# Shaping a helical minibinder against an adaptin-like domain

The starting design is a 75-residue helical minibinder that finds no reliable resting place on its target. That target is a eukaryotic clathrin/coatomer adaptor adaptin-like N-terminal domain-containing protein, possibly just one domain of it. Nobody has measured binding here; every structure and outcome is a computer prediction.

Target sequence: MYDFIDSCLRHKNEMVIYEAASTIVSLKCVTPKELSSAVNVLQLFISSPKPVLRYAAVRTLNKVAIQYPAAVTACNVDLETLITDSNRSIATLAITTLLKTGNEAGVDRLMKQISSFLSEISDQFKTVVVDAIKSLCQKFPRKHTVLMTFLSNMLREEGGYEINN

Starting binder: DRSLFADFAEFSEDTEETDEFFKDHYAGKFVVKKLLGGEKALKKIYKEAEEDHDKFNYNIDKKEFLEYLKSLANQ

Modelled complex:
């Protein structure tokens, strides 16, 4: 069963490689080793010169981070490079993924990185970022002031998005 | 759940990149999925490709593209 899919992780075609990784992470009974193999492939695509591969990787890692945030934490350094991506969808997915996988110690740095790109994020994606930050406030109460200051600055700087406190 | 192609096509402004991605996306699905789901899974992927082609009205000849996907399934 997994031998064929695992062999596809080493295929010559990048979209076959991606699809194999995406299939593995979607399996109900994925083993830690299989999950790690798929995540390692997606991690390599984060640095791809092709925007479609960066998008495919970060989109899939965002979904993986919902169930297996610890498995995605290894990609955090690479995901941080996507915050400055010229494609706003890629940057937003990188931000929201890091908000799911980030630890308490890294919150301050992450907020600084995000604040540099607030004006480039569309109103639709600002709502997604706001929701993710609200979740962080609940997860790390000691960081409440830093996170609420960031949210307050977002409200003042740009208009036209929905915020739910 | 929306397909990766549909998500990327919604945000991309480059039609040539989107056309190339459409082909590669469904080629990857056909290669990987032929083992897992047999003919039923391939028919589902084939129908999804038809719907995306019709919905987004890309430059790719529908008949030529579908013949390409069938050739990959025979490998």
């Amino acid at each position: 069963m997994y031998d064929f899919i695992d062999s596809c992780l080493r295929h010559k075609n990048e979209m076959v490689i991606y699809e194999a990784a995406s299939t593995i992470v979607s399996l109900k009974c994925v083993t830690p080793k299989e999950l790690s193999s798929a995540v390692n492939v997606l991690q390599l695509f984060i640095s791809s010169p092709k925007p479609v591969l960066r998008y495919a990787a970060v989109r899939t890692l965002n979904k993986v981070a919902i169930q297996y945030p610890a498995a995605v934490t290894a990609c955090n350094v690479d995901l941080e490079t996507l915050i400055t991506d010229s494609n706003r969808s890629i940057a937003t997915l990188a931000i929201t993924t890091l908000l799911k996988t980030g630890n308490e110690a890294g919150v301050d740095r992450l907020m600084k990185q995000i604040s540099s790109f607030l004006s480039e994020i569309s109103d639709q994606f600002k709502t997604v970022v706001v929701d993710a930050i609200k979740s962080l406030c609940q997860k790390f109460p000691r960081k409440h002031t830093v996170l609420m200051t960031f949210l307050s600055n977002m409200l003042r700087e740009e208009g036209g998005y929905e915020i739910n406190n | 759940d929306r397909s990766l192609f549909a998500d990327f096509a919604e945000f991309s402004e480059d039609t040539e990149e989107t056309d190339e991605f459409f082909k590669d996306h469904y080629a990857g699905k056909f290669v990987v999925k032929k083992l897992l789901g047999g003919e039923k899974a391939l028919k589902k992927i084939y129908k999804e490709a038809e719907e995306d082609h019709d919905k987004f009205n890309y430059n790719i000849d529908k008949k030529e593209f579908l013949e390409y996907l069938k050739s990959l399934a025979n490998q």

Each mutant is built on the best design so far and compared with it. Swaps always change the binder.

## Helix 1 and the middle of helix 2

We begin with p.Phe11Tyr + p.Gly28Phe, in helices 1 and 2. With the pose unsettled, neither original residue has a known partner. All told, this mutant is predicted to bind more weakly. It stays unsettled too, so contacts cannot tell us which swap is responsible.

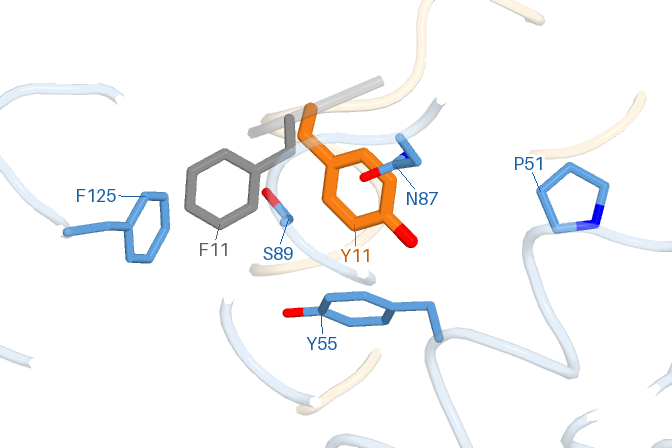
The p.Phe11Tyr swap near target Tyr55, Asn87 and Ser89, with the old side chain gray, the new one orange and target residues blue. Only one of the repeated predictions is pictured each time, with dashes for its possible hydrogen bonds; the text goes by what most predictions agree on, which may be fewer bonds.

Next, p.Phe11Ile replaces the same ring with a branched aliphatic side chain. Computationally, it binds comparably to the starting design. There is still no dependable pose, and Phe11 stays.

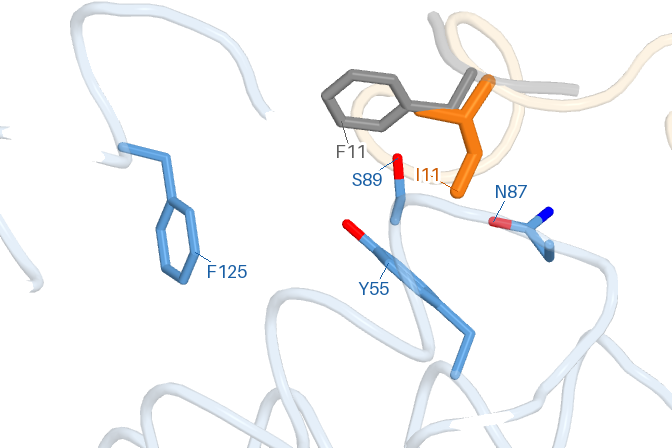
The p.Phe11Ile swap with target Tyr55, Asn87, Ser89 and Phe125.

The pair p.Asp24Ser + p.His25Tyr changes neighbors in helix 2, again without known partners. This mutant should bind more tightly, according to the prediction, and both swaps are kept. A pose emerges in which binder Tyr25 rests against target Met15 and binder Ser24 grazes it. An aromatic ring suits methionine's greasy side chain, and shedding a nearby charge may help, but the two effects cannot be separated.

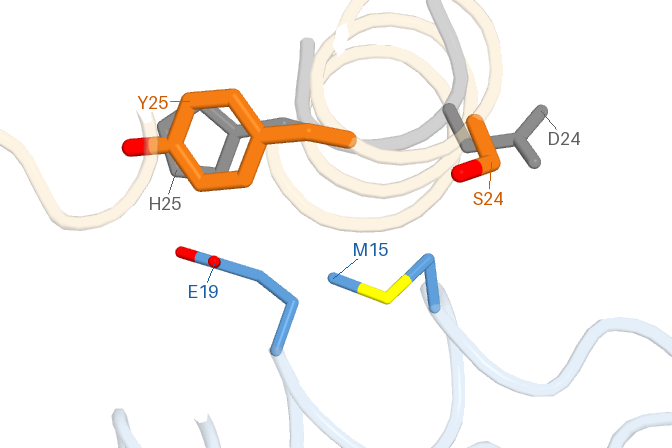
The p.Asp24Ser + p.His25Tyr swaps beside target Met15 and Glu19.

## The Tyr55 face and the binder's loops

Now comes p.Asp7Glu + p.Phe11Ile. In helix 1, binder Asp7 lies against target Tyr55 and forms a salt bridge with target Arg59, while binder Phe11 touches target Tyr55, Ser89 and Phe125. Checked in silico, the pair looks like a wash and is set aside. Binder Glu7 adds a hydrogen bond to target Tyr55, but Ile11 misses target Phe125. Elsewhere, binder Phe8 gains target Pro51 and binder Leu36 loses target Phe4. Gains and losses may cancel.

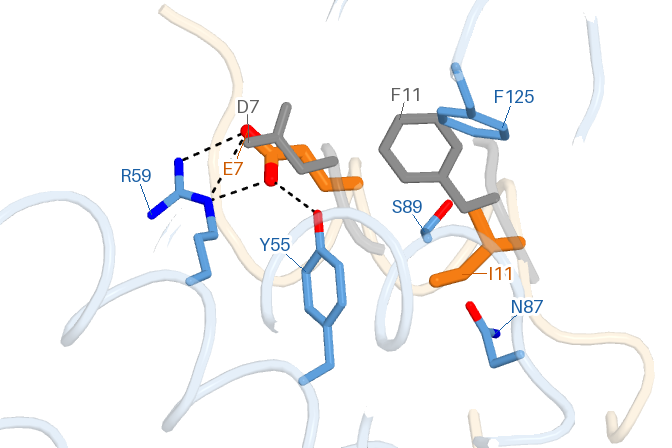
The p.Asp7Glu + p.Phe11Ile swaps with target Tyr55, Arg59, Ser89 and Phe125.

In p.Asp1Ser + p.Asp7Glu, the same Asp7 swap accompanies one at the binder's N-terminus, which has no lasting target contact. Overall, predicted binding is stronger, and both carry forward. Binder Ser1 stays clear of the target. Binder Glu7 keeps the salt bridge, hydrogen-bonds to target Tyr55 and also lies along target Arg59. Its extra methylene plausibly gives useful reach, though Ser1 may share the credit.

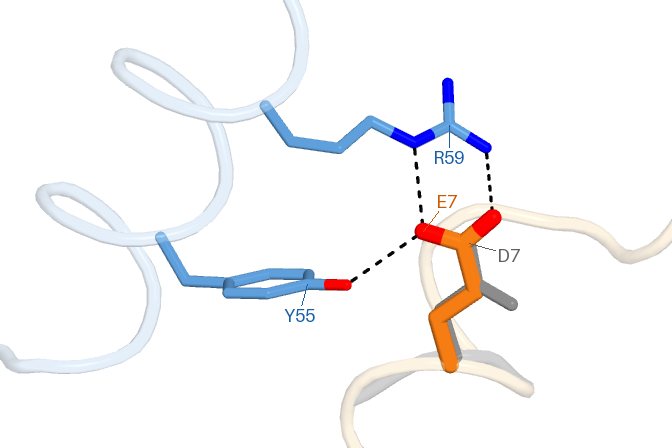
The p.Asp7Glu swap facing target Tyr55 and Arg59.

The swap p.Gly38Phe puts a ring in the loop after helix 2, where glycine has no regular partner. In the model, it compares unfavorably with the best design so far. Binder Phe38 reaches target Met1, and binder Glu17 and Lys29 gain contacts, but binder Lys33 loses its hydrogen bond to target Thr23. The loop may need backbone angles that come easily only to glycine.

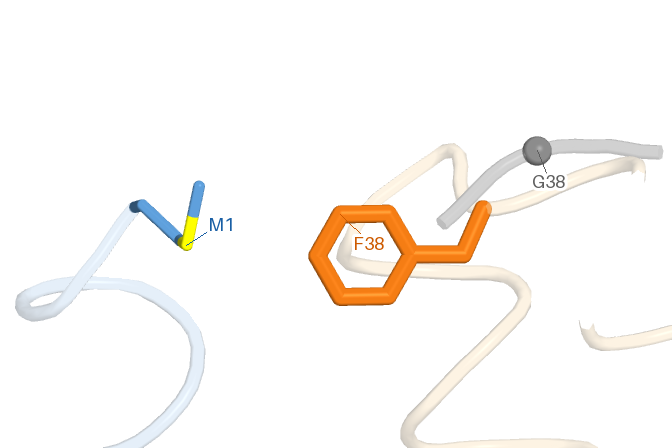
The p.Gly38Phe swap next to target Met1.

Then p.Phe11Ile returns alone, with binder Phe11 now touching target Tyr55, Asn87 and Ser89. The mutant is expected to bind about as well as the best design so far, which stands. Isoleucine retains only target Tyr55, suggesting that the ring's other contacts add little.

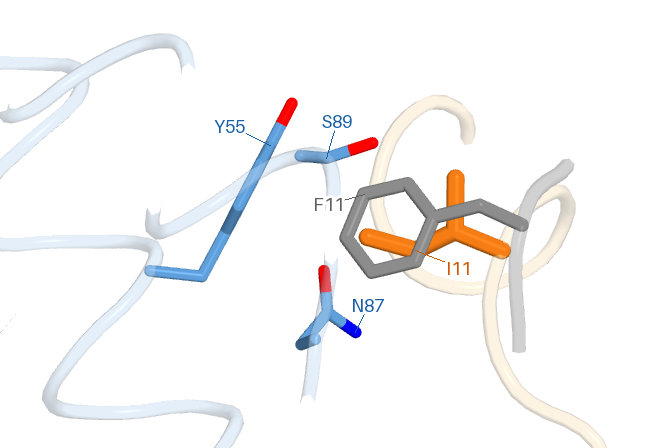
The p.Phe11Ile swap with target Tyr55, Asn87 and Ser89.

With p.Phe8Tyr, a hydroxyl is added to a helix 1 ring nestled against target Pro51, Val52 and Tyr55. In silico, this looks like an upgrade, and it is kept. Binder Tyr8 has the same partners and no new hydrogen bond to the target, so the contacts leave the gain unexplained. A polar tip might suit a partly exposed site.

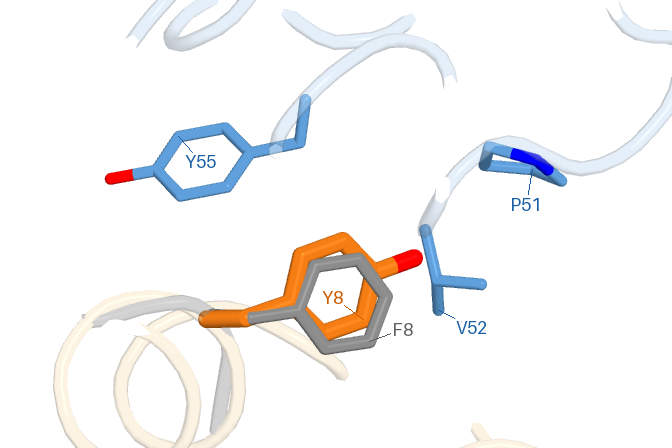
The p.Phe8Tyr swap against target Pro51, Val52 and Tyr55.

## Around the end of helix 2

The swap p.Lys33His replaces a helix 2 lysine that hydrogen-bonds to target Thr23. On balance, the mutant is predicted to bind more strongly and becomes the best design so far. Binder His33 both hydrogen-bonds to and presses against target Glu19 and Thr23. Binder Lys29 also gains a salt bridge to target Glu19, and binder Glu7 adds packing against target Arg59. A compact polar ring probably sits more snugly here than a flexible lysine.

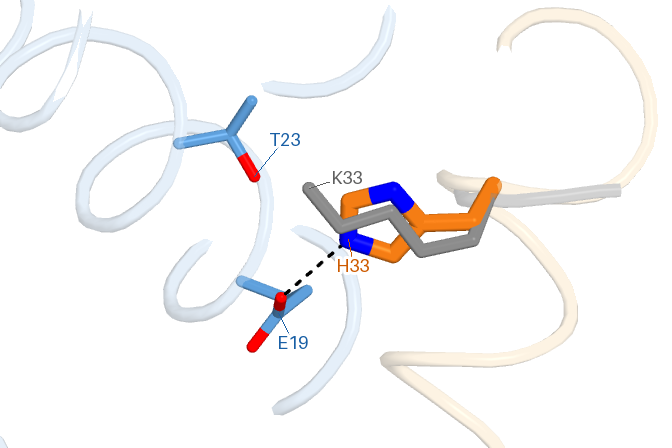
The p.Lys33His swap with target Glu19 and Thr23.

Next, p.Tyr26Gln + p.Phe30Leu removes two helix 2 rings, neither in sustained contact with the target. Computed binding compares very unfavorably with the best design so far. The replacements also stay off the target. Binder Arg2 gains a backbone hydrogen bond with target Arg59, but binder Glu17, Lys29 and Leu36 lose their links to target Val52, Glu19 and Phe4, respectively. One or both rings likely brace the fold that presents this helix.

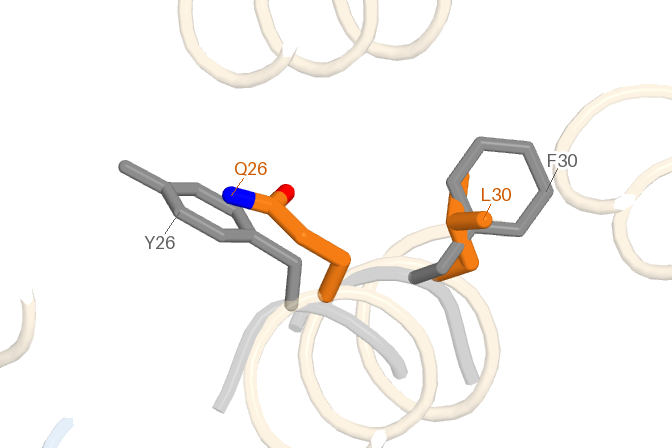
The binder at the site of p.Tyr26Gln + p.Phe30Leu.

The loop swap p.Gly38Phe is repeated on the current design, where glycine still has no partner. The prediction says it should bind far less tightly. This time the ring finds no steady contact, and binder Glu7 loses its packing against target Arg59. Both results at this position fit a loop that prefers glycine.

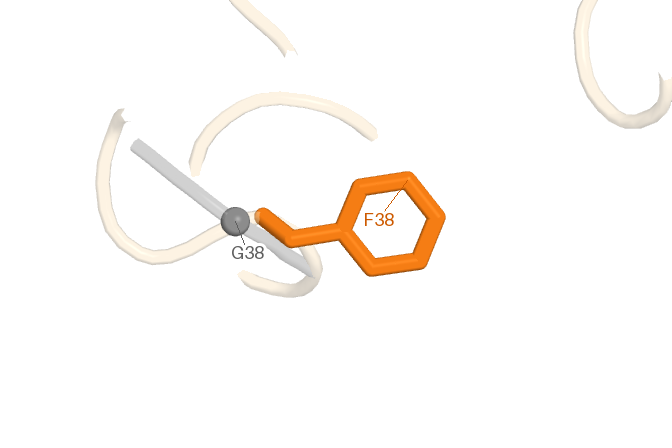
The binder at the site of p.Gly38Phe.

## Along the paired helices

In p.Leu4Ala + p.Gly28Val, one side chain shrinks and another grows. Binder Leu4, in helix 1, sits among target Tyr18, Tyr55, Ala56 and Arg59, while binder Gly28 skims target Met15, Val16 and Glu19. Checked in silico, this looks like a major downgrade. The model can no longer place the binder with confidence. Alanine may leave a hollow, and valine may crowd a close approach between helices; either could be enough.

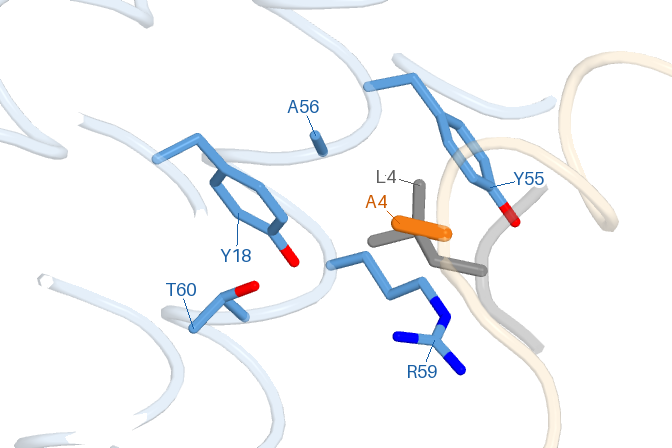
The p.Leu4Ala swap among target Tyr18, Tyr55, Ala56, Arg59 and Thr60.

The pair p.Glu17Arg + p.Lys29Ala alters charges along helix 2. Binder Glu17 leans on target Val52, and binder Lys29 lies along target Glu19, forming a salt bridge. Taken together, the swaps are predicted to weaken binding greatly. Binder Arg17 has no stable partner, Ala29 only brushes target Glu19, and binder Leu36 leaves target Phe4. The lost salt bridge is a natural suspect, but the charge reversal could matter too.

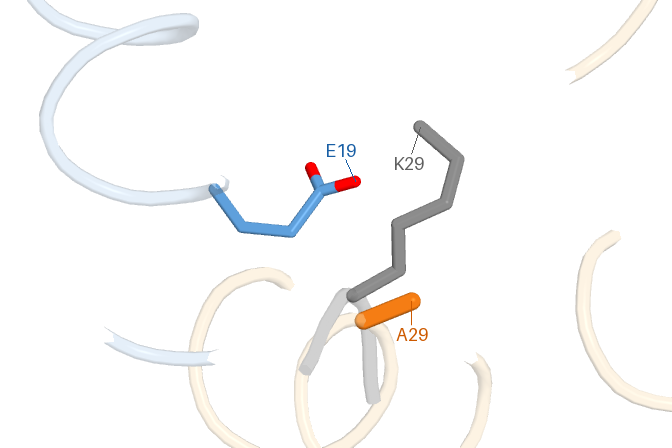
The p.Lys29Ala swap opposite target Glu19.

The swap p.Val32Met lengthens a helix 2 side chain tucked against target Cys8, Val16, Glu19 and Ala20. Computationally, it binds less well than the best design so far. Methionine trades target Val16 for Thr23, and binder Ser24 slips off target Met15. The longer chain may nudge the helix out of position.

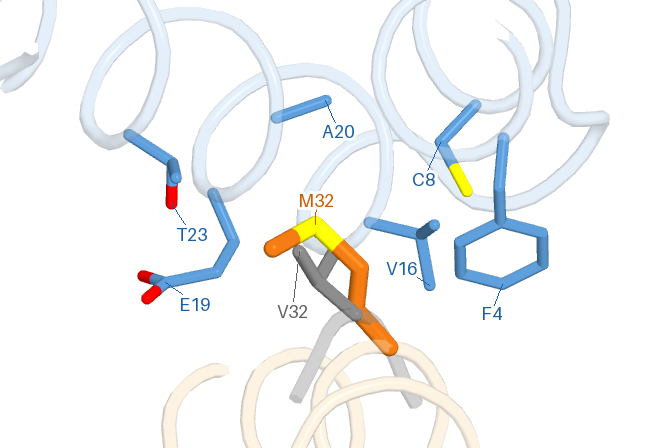
The p.Val32Met swap with target Cys8, Val16, Glu19, Ala20 and Thr23.

With p.Phe22Trp, a helix 2 ring that makes no consistent target contact gets larger. The mutant is expected to bind about equally well and is not kept. Tryptophan also stays off the target, and although binder Glu7 loses packing against target Arg59, the extra bulk seems tolerated.

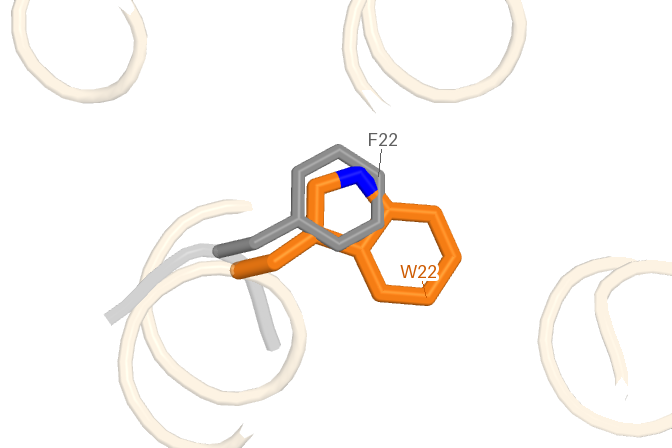
The binder at the site of p.Phe22Trp.

Back in helix 1, p.Glu7Ile replaces the acid that hydrogen-bonds to target Tyr55, forms a salt bridge with target Arg59 and rests against both. In silico, it looks like a steep downgrade. Isoleucine keeps only the packing against target Tyr55, and binder Phe11 loses target Ser89. Hydrophobic contact apparently cannot stand in for a carboxylate here.

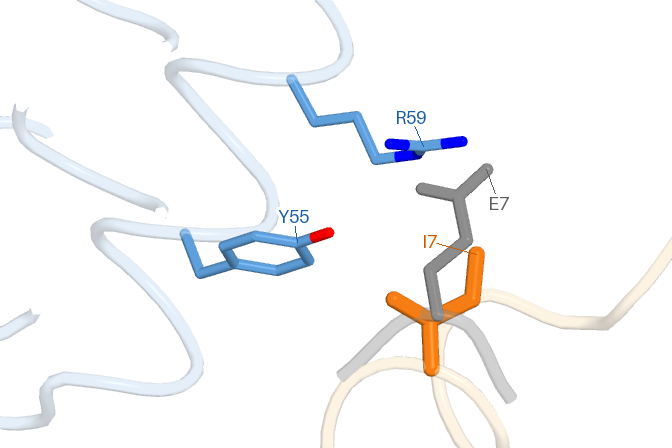
The p.Glu7Ile swap facing target Tyr55 and Arg59.

The pair p.Leu35Gly + p.Leu72Val trims two leucines. Binder Leu35, in helix 2, contacts target Phe4, while Leu72, in helix 4, has no regular target partner. All told, this mutant is predicted to bind more strongly, and both swaps stay. Binder Gly35 only grazes target Phe4, and Val72 remains off the interface. Binder Leu4 loses target Tyr18, and binder Glu7 loses packing against target Arg59. The contacts do not explain the gain, and neither swap is tested alone.

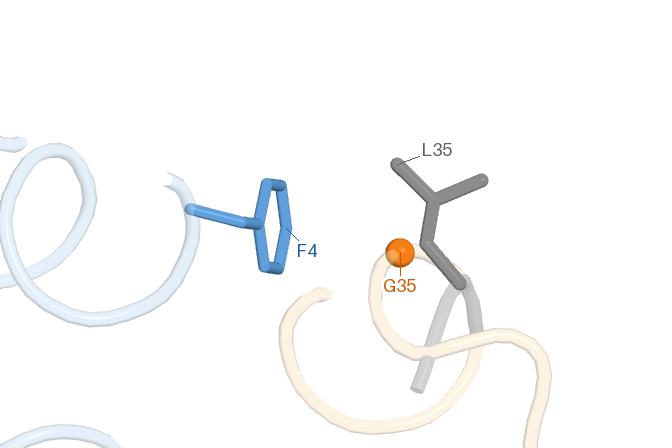
The p.Leu35Gly swap beside target Phe4.

## The whole interface

The overall best design carries p.Asp1Ser + p.Asp7Glu + p.Phe8Tyr + p.Asp24Ser + p.His25Tyr + p.Lys33His + p.Leu35Gly + p.Leu72Val. It is predicted to bind far better than the start, with a confidently modelled interface.

Final binder: SRSLFAEYAEFSEDTEETDEFFKSYYAGKFVVHKGLGGEKALKKIYKEAEEDHDKFNYNIDKKEFLEYLKSVANQ

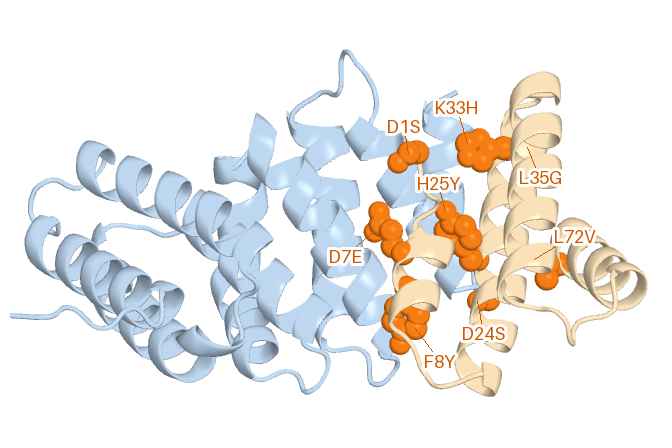
The final complex, with the target pale blue, the binder pale orange and side chains that differ from the start as orange spheres.

The predictions favor two binder helices laid across the target. On helix 1, they favor an acid at position 7, here glutamate, to engage target Tyr55 and Arg59, and tyrosine at 8 over target Val52 and Tyr55. Binder Leu4 fills the space by target Ala56, while position 11 accepts phenylalanine or isoleucine.

On helix 2, the favored design surrounds target Met15 with Phe21, Ser24 and Tyr25, and rests Glu17 and Phe21 on target Val52. Compact valines at 31 and 32 cover target Val16, Lys29 and His33 give target Glu19 polar partners, and Leu36 meets target Phe4 and Ile5.

The predictions argue against a hydrophobic replacement for binder Glu7, a longer side chain at 32 and a ring in place of Gly38. With less certainty, since these swaps come in pairs, they also discourage shrinking binder Leu4, enlarging Gly28, disturbing the charges at 17 and 29, and removing the rings at 26 and 30.